# Fitting a nanobody to a glutaredoxin domain

How can a binder cover exposed hydrophobic side chains while accommodating the charges and backbone groups among them? This is the problem posed by a site on a glutaredoxin domain-containing protein from the Microgenomates group. Every structure and binding outcome here is computed, and none is measured.

Target sequence: MVTIYQGEWCPYCKHVRDWIAENLNDIPLVFISVPHDRSERIKLKEISGQVFVPTLIDEETKTIIPDDDDKIIEYLSKKFRDKSPESRDKEFKEGDSRSIT

Starting nanobody (VHH): QVQLQESGGGLVQAGGSLRLSCAASGTTDDIVEMGWYRQAPGKERELVAGILNSDYTRYADSVKSRFTISRDNAKNTVYLQMNSLKPEDTAVYYCAARRFLSPIFDYWGQGTQVTVSS

Here is the predicted structure of the unmutated complex.
């Protein structure tokens, strides 16, 4: 099971969600919305050692990827898409202003 | 079970450098983070640095920019490069390992002494 800690307001989280919507089909993923206040992100801090989002957790591979939308997307692509390489033409990341989360 | 073995401790002058190593052995497939704690005389044990299996790193504020944690994926070994050492860095340094989703470090080495002379 893959779980993604995220916030709807966070542009890096939106980047991950948009990529999923365009590139994955019928893949069960869990999204956990975090509080705006970083001090209230207790579970995220305990399991990942930090409080920033997006953060990916994969129970099958025992993987934790904190706070890196590009690395999370690369991981998801390798896990769920790279079995069929010819279907990768719709994925694209555009320039990003790095809004603070 | 996981066994952790530290090496590289010793005596060094202030401003000097040391590199600690920690080799992990046993059933390591459940380990998500390896790292270093230290304990100075009369003080509580504190996290110094940690590295996740995704290579994400974290540091105590007191060592940030001076210490670097790294790992050799092929050898189940983590390293702590300690630069610009200060007398207040004097402590026993422990390698530690955290299991996937554990809120605490579950496995501990026996510790290696680092002494920084003024």
């Amino acid at each position: 099971m893959v779980t993604i800690y995220q916030g709807e307001w966070c542009p890096y989280c939106k980047h991950v969600r948009d990529w999923i919507a365009e590139n994955l089909n019928d893949i069960p993923l869990v999204f956990i919305s975090v509080p705006h206040d970083r001090s209230e992100r207790i579970k995220l801090k305990e399991i990942s050692g930090q409080v920033f989002v997006p953060t990916l957790i994969d129970e099958e591979t025992k993987t934790i990827i904190p706070d890196d939308d590009d690395k999370i997307i690369e991981y998801l692509s390798k896990k769920f898409r790279d079995k069929s390489p010819e279907s990768r033409d719709k994925e694209f990341k555009e320039g990003d202003s790095r809004s603070i989360t | 079970q996981v066994q952790l073995q530290e090496s590289g401790g010793g005596l060094v002058q202030a401003g000097g450098s040391l590199r600690l190593s920690c080799a992990a052995s046993g059933t390591t497939d459940d380990i998500v983070e390896m790292g270093w704690y230290r304990q100075a005389p009369g003080k509580e044990r504190e996290l110094v640095a940690g590295i996740l299996n995704s290579d994400y790193t974290r540091y105590a504020d007191s060592v940030k920019s001076r210490f670097t944690i790294s790992r050799d994926n092929a050898k189940n070994t983590v390293y702590l490069q300690m630069n610009s050492l200060k007398p207040e860095d004097t402590a026993v340094y422990y390698c530690a390992a955290r299991r996937f989703l554990s809120p605490i470090f579950d496995y501990w080495g026996q510790g290696t002494q680092v002494t920084v002379s003024s």

Numbering runs sequentially along each chain, without an antibody scheme. Residues belong to the binder unless marked as the target's. The binder's CDR2 loop lies along target I64, I65 and P66, while CDR3 covers target I47 and I57, and CDR1 reaches target K62.

## The surface around target I64

Step 1. What happens with L to D at position 52 in CDR2 and F to N at position 100 in CDR3?

Result: Predicted affinity decreases sharply from the start. L52 rests on target I64 and P66, and F100 on target I57, E59, K62 and I64. The variant cannot be placed reliably, but small polar groups probably cover this surface poorly.

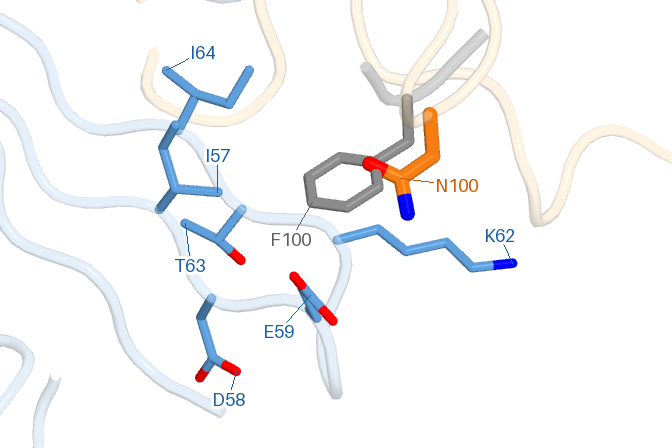
F to N at position 100, overlaid on the earlier pose, with the old side chain gray, the new one orange and target residues including I57 and I64 blue. In every panel, a dashed line is a polar contact in that particular model; some don't hold up in repeat predictions, and the text doesn't count them.

Step 2. How about Y to R at position 56 in CDR2, with F to Y at position 100?

Result: This pair is expected to hurt badly, and no dependable pose emerges. Arginine removes the ring lying against target Q50 and P66, while tyrosine may bury a hydroxyl near target I57. Either could be responsible.

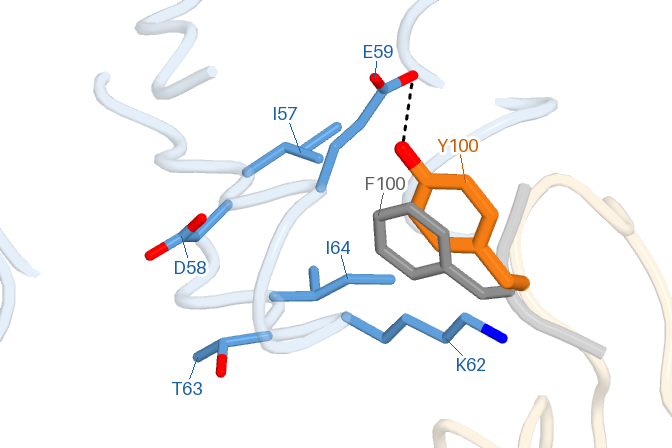
F to Y at position 100, near target I57, E59, K62 and I64.

Step 3. What follows from L to M at position 52 and S to T at position 54, both in CDR2?

Result: Predicted affinity decreases. S54 touches target I65 and hydrogen-bonds to the backbone of target I64. An extra methyl might crowd that spot, or flexible methionine might fit less well than leucine, but the new pose is uncertain.

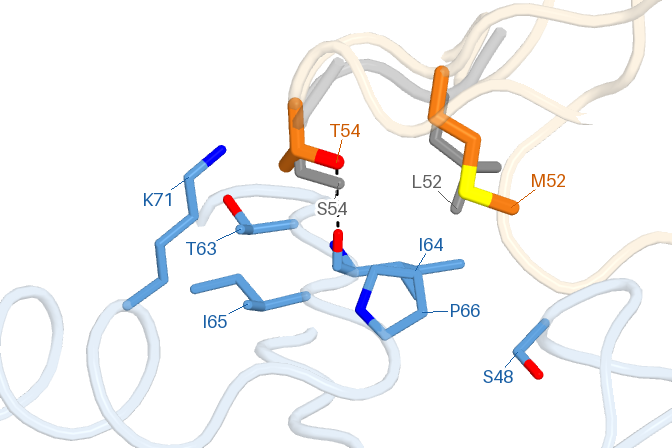
L to M at position 52 and S to T at position 54, beside target I64, I65 and P66.

Step 4. What about L to F at position 52, with L to K at position 101 in CDR3?

Result: Predicted affinity increases, making this the best design so far. Binder F52 keeps leucine's contacts with target I64 and P66. Where L101 touched target I47, K101 forms a salt bridge with target E59. Nearby, N53 gains a hydrogen bond to the backbone of target I64, and R98 loses one to that of target I47. The broader ring and the charge pairing may both contribute.

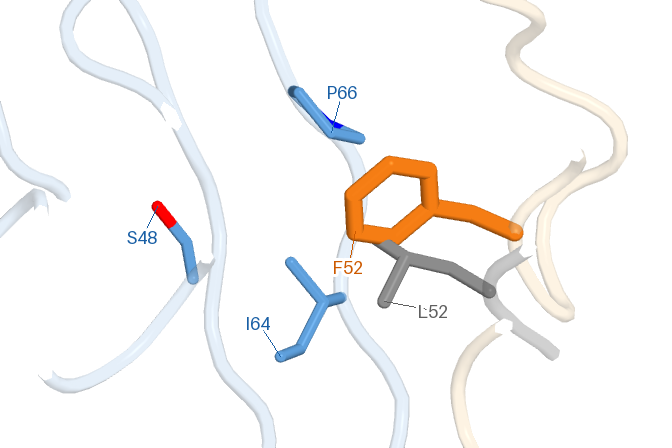
L to F at position 52, with target S48, I64 and P66.

## The target loop around G49 and the neighbouring strand

Step 5. With both mutations carried forward, what comes of R to M at position 58 in CDR2 and F to W at position 100?

Result: A large decrease in predicted affinity follows. R58 hydrogen-bonds to the backbone of target G49, whereas M58 finds no lasting partner. W100 has the same neighbours as F100, so the cost may lie in the missing bond or in fitting a bulkier ring.

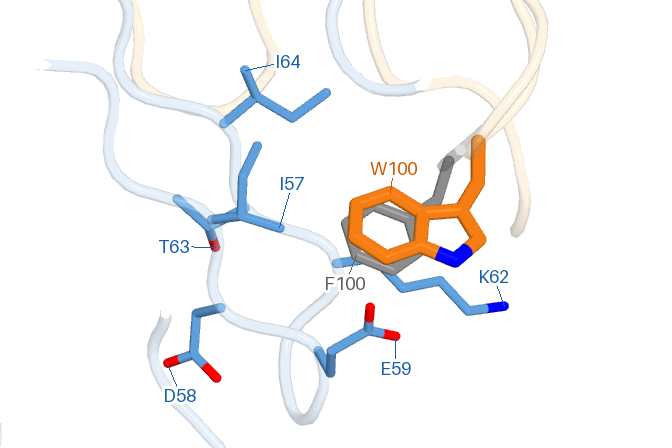
F to W at position 100, among target I57, E59, K62 and I64.

Step 6. How do F to Y at position 52 and Y to W at position 56 fare?

Result: They are expected to help, and both join the best design so far. Y52 stays on target I64 and P66 and adds a hydrogen bond to the backbone of target S48. W56 retains target P66 and D67 and also reaches target F52. S54 gains a backbone hydrogen bond to target K71. Adding contacts while preserving the packing plausibly explains the gain.

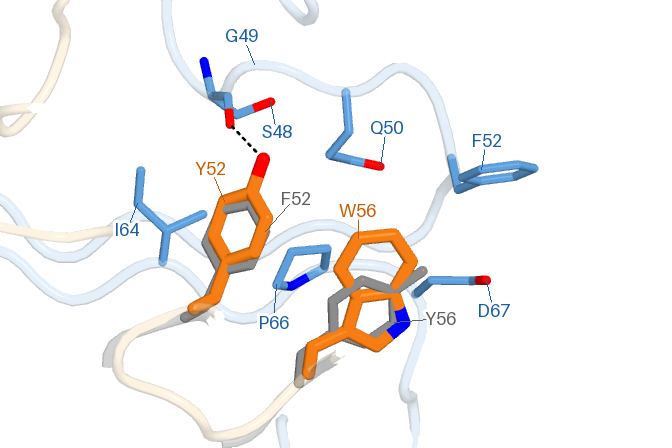
F to Y at position 52 and Y to W at position 56, with target S48, F52, P66 and D67.

Step 7. What is the effect of N to Y at position 53 in CDR2 and S to Y at position 102 in CDR3?

Result: Predicted affinity decreases. Y53 gives up asparagine's hydrogen bonds to the backbone of target K62 and I64, and S54 loses its bond to target I64. Position 102 only grazes target E46 either way. Polar contacts gained elsewhere apparently do not compensate.

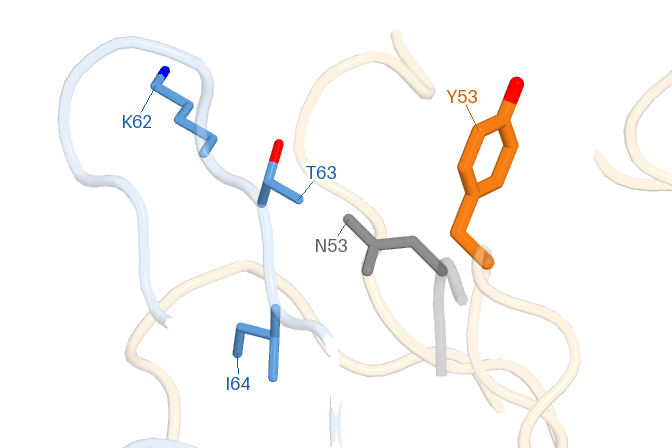
N to Y at position 53, beside target K62, T63 and I64.

Step 8. And Y to W at position 52, with P to R at position 103 in CDR3?

Result: Together they are expected to hurt. W52 keeps tyrosine's contacts and adds target G49 and Q50, while R103 leans on target E46 as proline did. These contacts do not explain the loss, though removing proline may loosen CDR3.

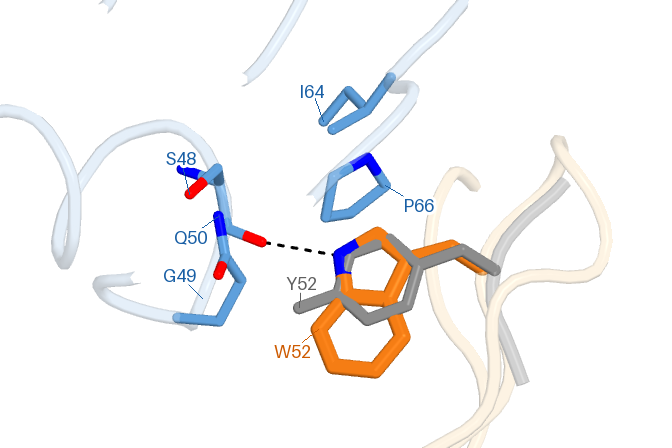
Y to W at position 52, with target S48, G49, Q50, I64 and P66.

Step 9. Where do S to Q at position 54 and R to Q at position 98 in CDR3 lead?

Result: Predicted affinity decreases steeply, with no trustworthy pose. R98 only brushes target G49, but S54 fits against target I65 and bonds to target I64 and K71. Crowding by the longer Q54 is a reasonable, untested explanation.

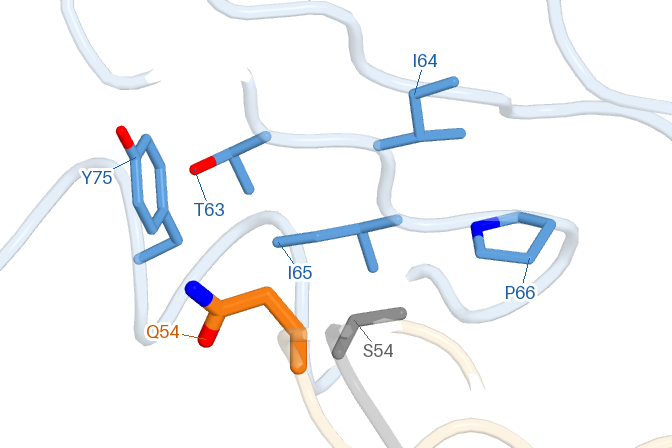
S to Q at position 54, near target I64, I65 and Y75.

## Target E59, K62 and the adjoining patch

Step 10. What happens with Y to F at position 52 and K to L at position 101?

Result: Against the best design so far, predicted affinity decreases. Binder F52 still touches target S48 but lacks the hydroxyl to bond with it. L101 settles on target I57, giving up the salt bridge to target E59. Either polar loss could matter.

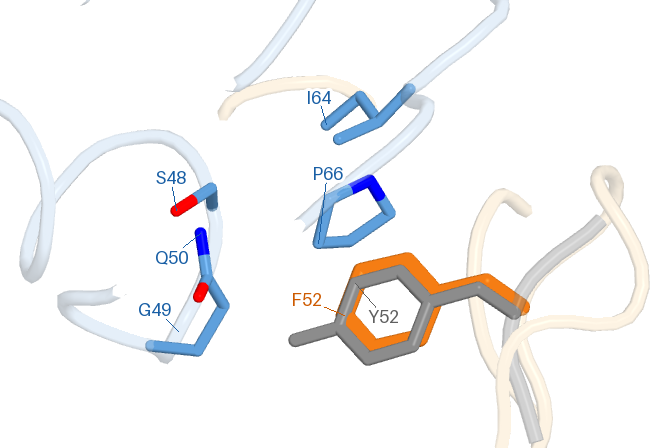
Y to F at position 52, beside target S48, I64 and P66.

Step 11. How about D to E at position 30 in CDR1 and S to A at position 102?

Result: These mutations are expected to hurt. D30 touches target K62, and the longer E30 adds a salt bridge to it. Position 102 still just skims target E46. The contacts leave this outcome unexplained.

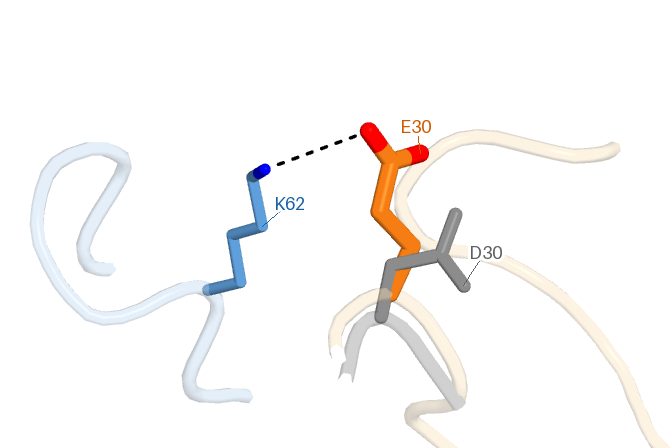
D to E at position 30, with target K62.

Step 12. What do V to E at position 32 in CDR1 and F to L at position 100 do?

Result: Predicted affinity decreases greatly, and the binder's placement is unresolved. V32 and F100 both cover target I64. Glutamate would bring a charge to that hydrophobic side chain, and leucine would offer less surface than the ring.

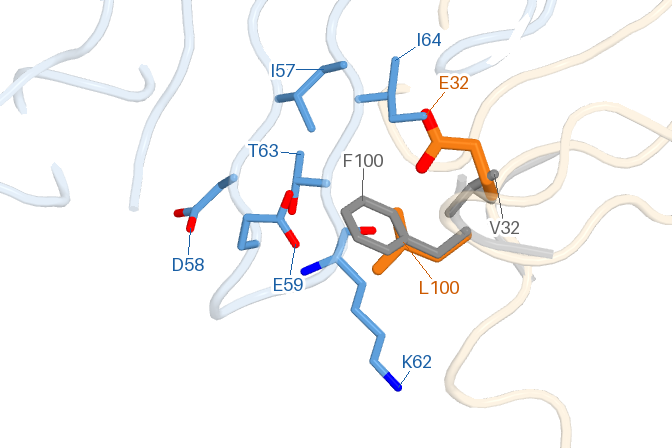
V to E at position 32 and F to L at position 100, overlaid on the earlier pose near target I57, K62 and I64.

Step 13. What about N to Q at position 53 alone?

Result: Predicted affinity increases, and Q53 is carried forward. It makes no persistent target contact, giving up asparagine's bonds to the backbone of target K62 and I64. S54 also loses its bond to target I64, and D30 leaves target K62. However, W56 gains a hydrogen bond to target D67 and F100 reaches target T63, so the benefit may be indirect.

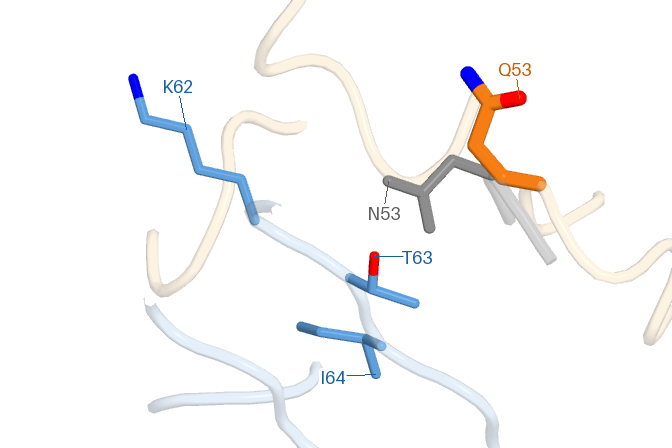
N to Q at position 53, alongside target K62, T63 and I64.

Step 14. How does the design respond to Y to L at position 52 and K to E at position 101?

Result: The pair is expected to hurt severely. L52 stays on target I64 and P66 but loses the bond to target S48. E101 replaces the salt bridge with a negative charge beside target E59, probably repelling it. W56 also loses target F52 and its bond to target D67.

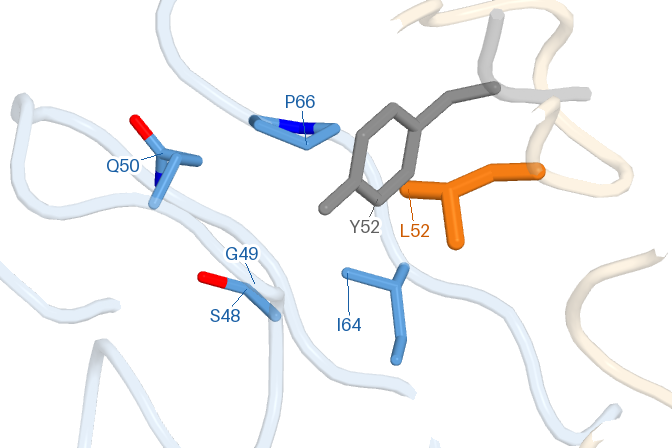
Y to L at position 52, with target S48, I64 and P66.

Step 15. What follows from V to Y at position 32 and Y to S at position 52?

Result: There is a large decrease in predicted affinity, and no reliable pose. Both original residues lie on target I64. Tyrosine may be too large for valine's place, and serine too short to cover the patch or reach target S48.

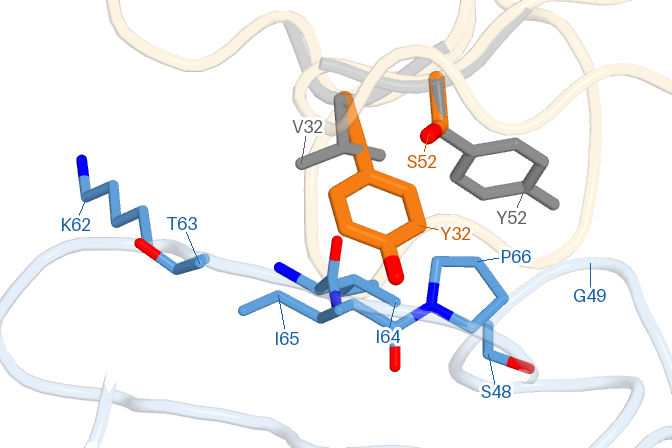
V to Y at position 32 and Y to S at position 52, overlaid on the earlier pose near target S48, I64 and P66.

Step 16. What comes of W to K at position 56 and F to Q at position 100?

Result: Predicted affinity decreases sharply. W56 spans target Q50, F52, P66 and D67, while F100 covers the area around target I57 and I64. The variant's contacts are uncertain, but flexible polar chains probably substitute poorly for these flat rings.

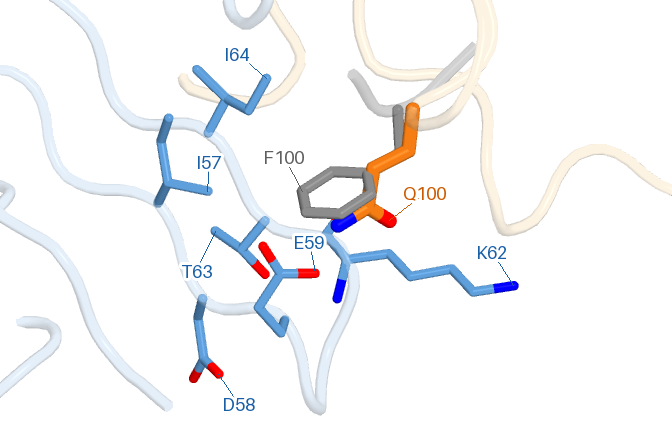
F to Q at position 100, overlaid on the earlier pose beside target I57, T63 and I64.

## The whole interface

The overall best design comes from step 13, with predicted affinity far above the start and a confidently modelled interface. Its new residues are Y52, Q53, W56 and K101.

Final sequence: QVQLQESGGGLVQAGGSLRLSCAASGTTDDIVEMGWYRQAPGKERELVAGIYQSDWTRYADSVKSRFTISRDNAKNTVYLQMNSLKPEDTAVYYCAARRFKSPIFDYWGQGTQVTVSS

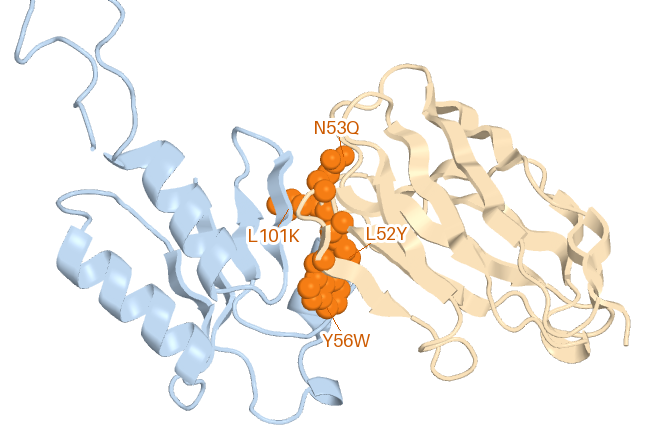
The final complex, with the target pale blue, the binder pale orange and side chains that differ from the start as orange spheres.

The predictions favor aromatic cover with polar groups matched at its edges. Y52 covers target I64 and P66 while bonding to the backbone of target S48, W56 reaches target F52 and D67, and F100 sits on target I57 and I64. They also favor positive K101 beside target E59, small V32 and S54, R58 at the backbone of target G49, and P103 against target E46. Q53 is the only mutation tested alone, so the other preferences are inferred from pairs.

The predictions argue against acidic residues at positions 32, 52 and 101, against losing the ring at 56, and against replacing F100, even with another aromatic residue. Extra contacts alone do not ensure higher predicted affinity.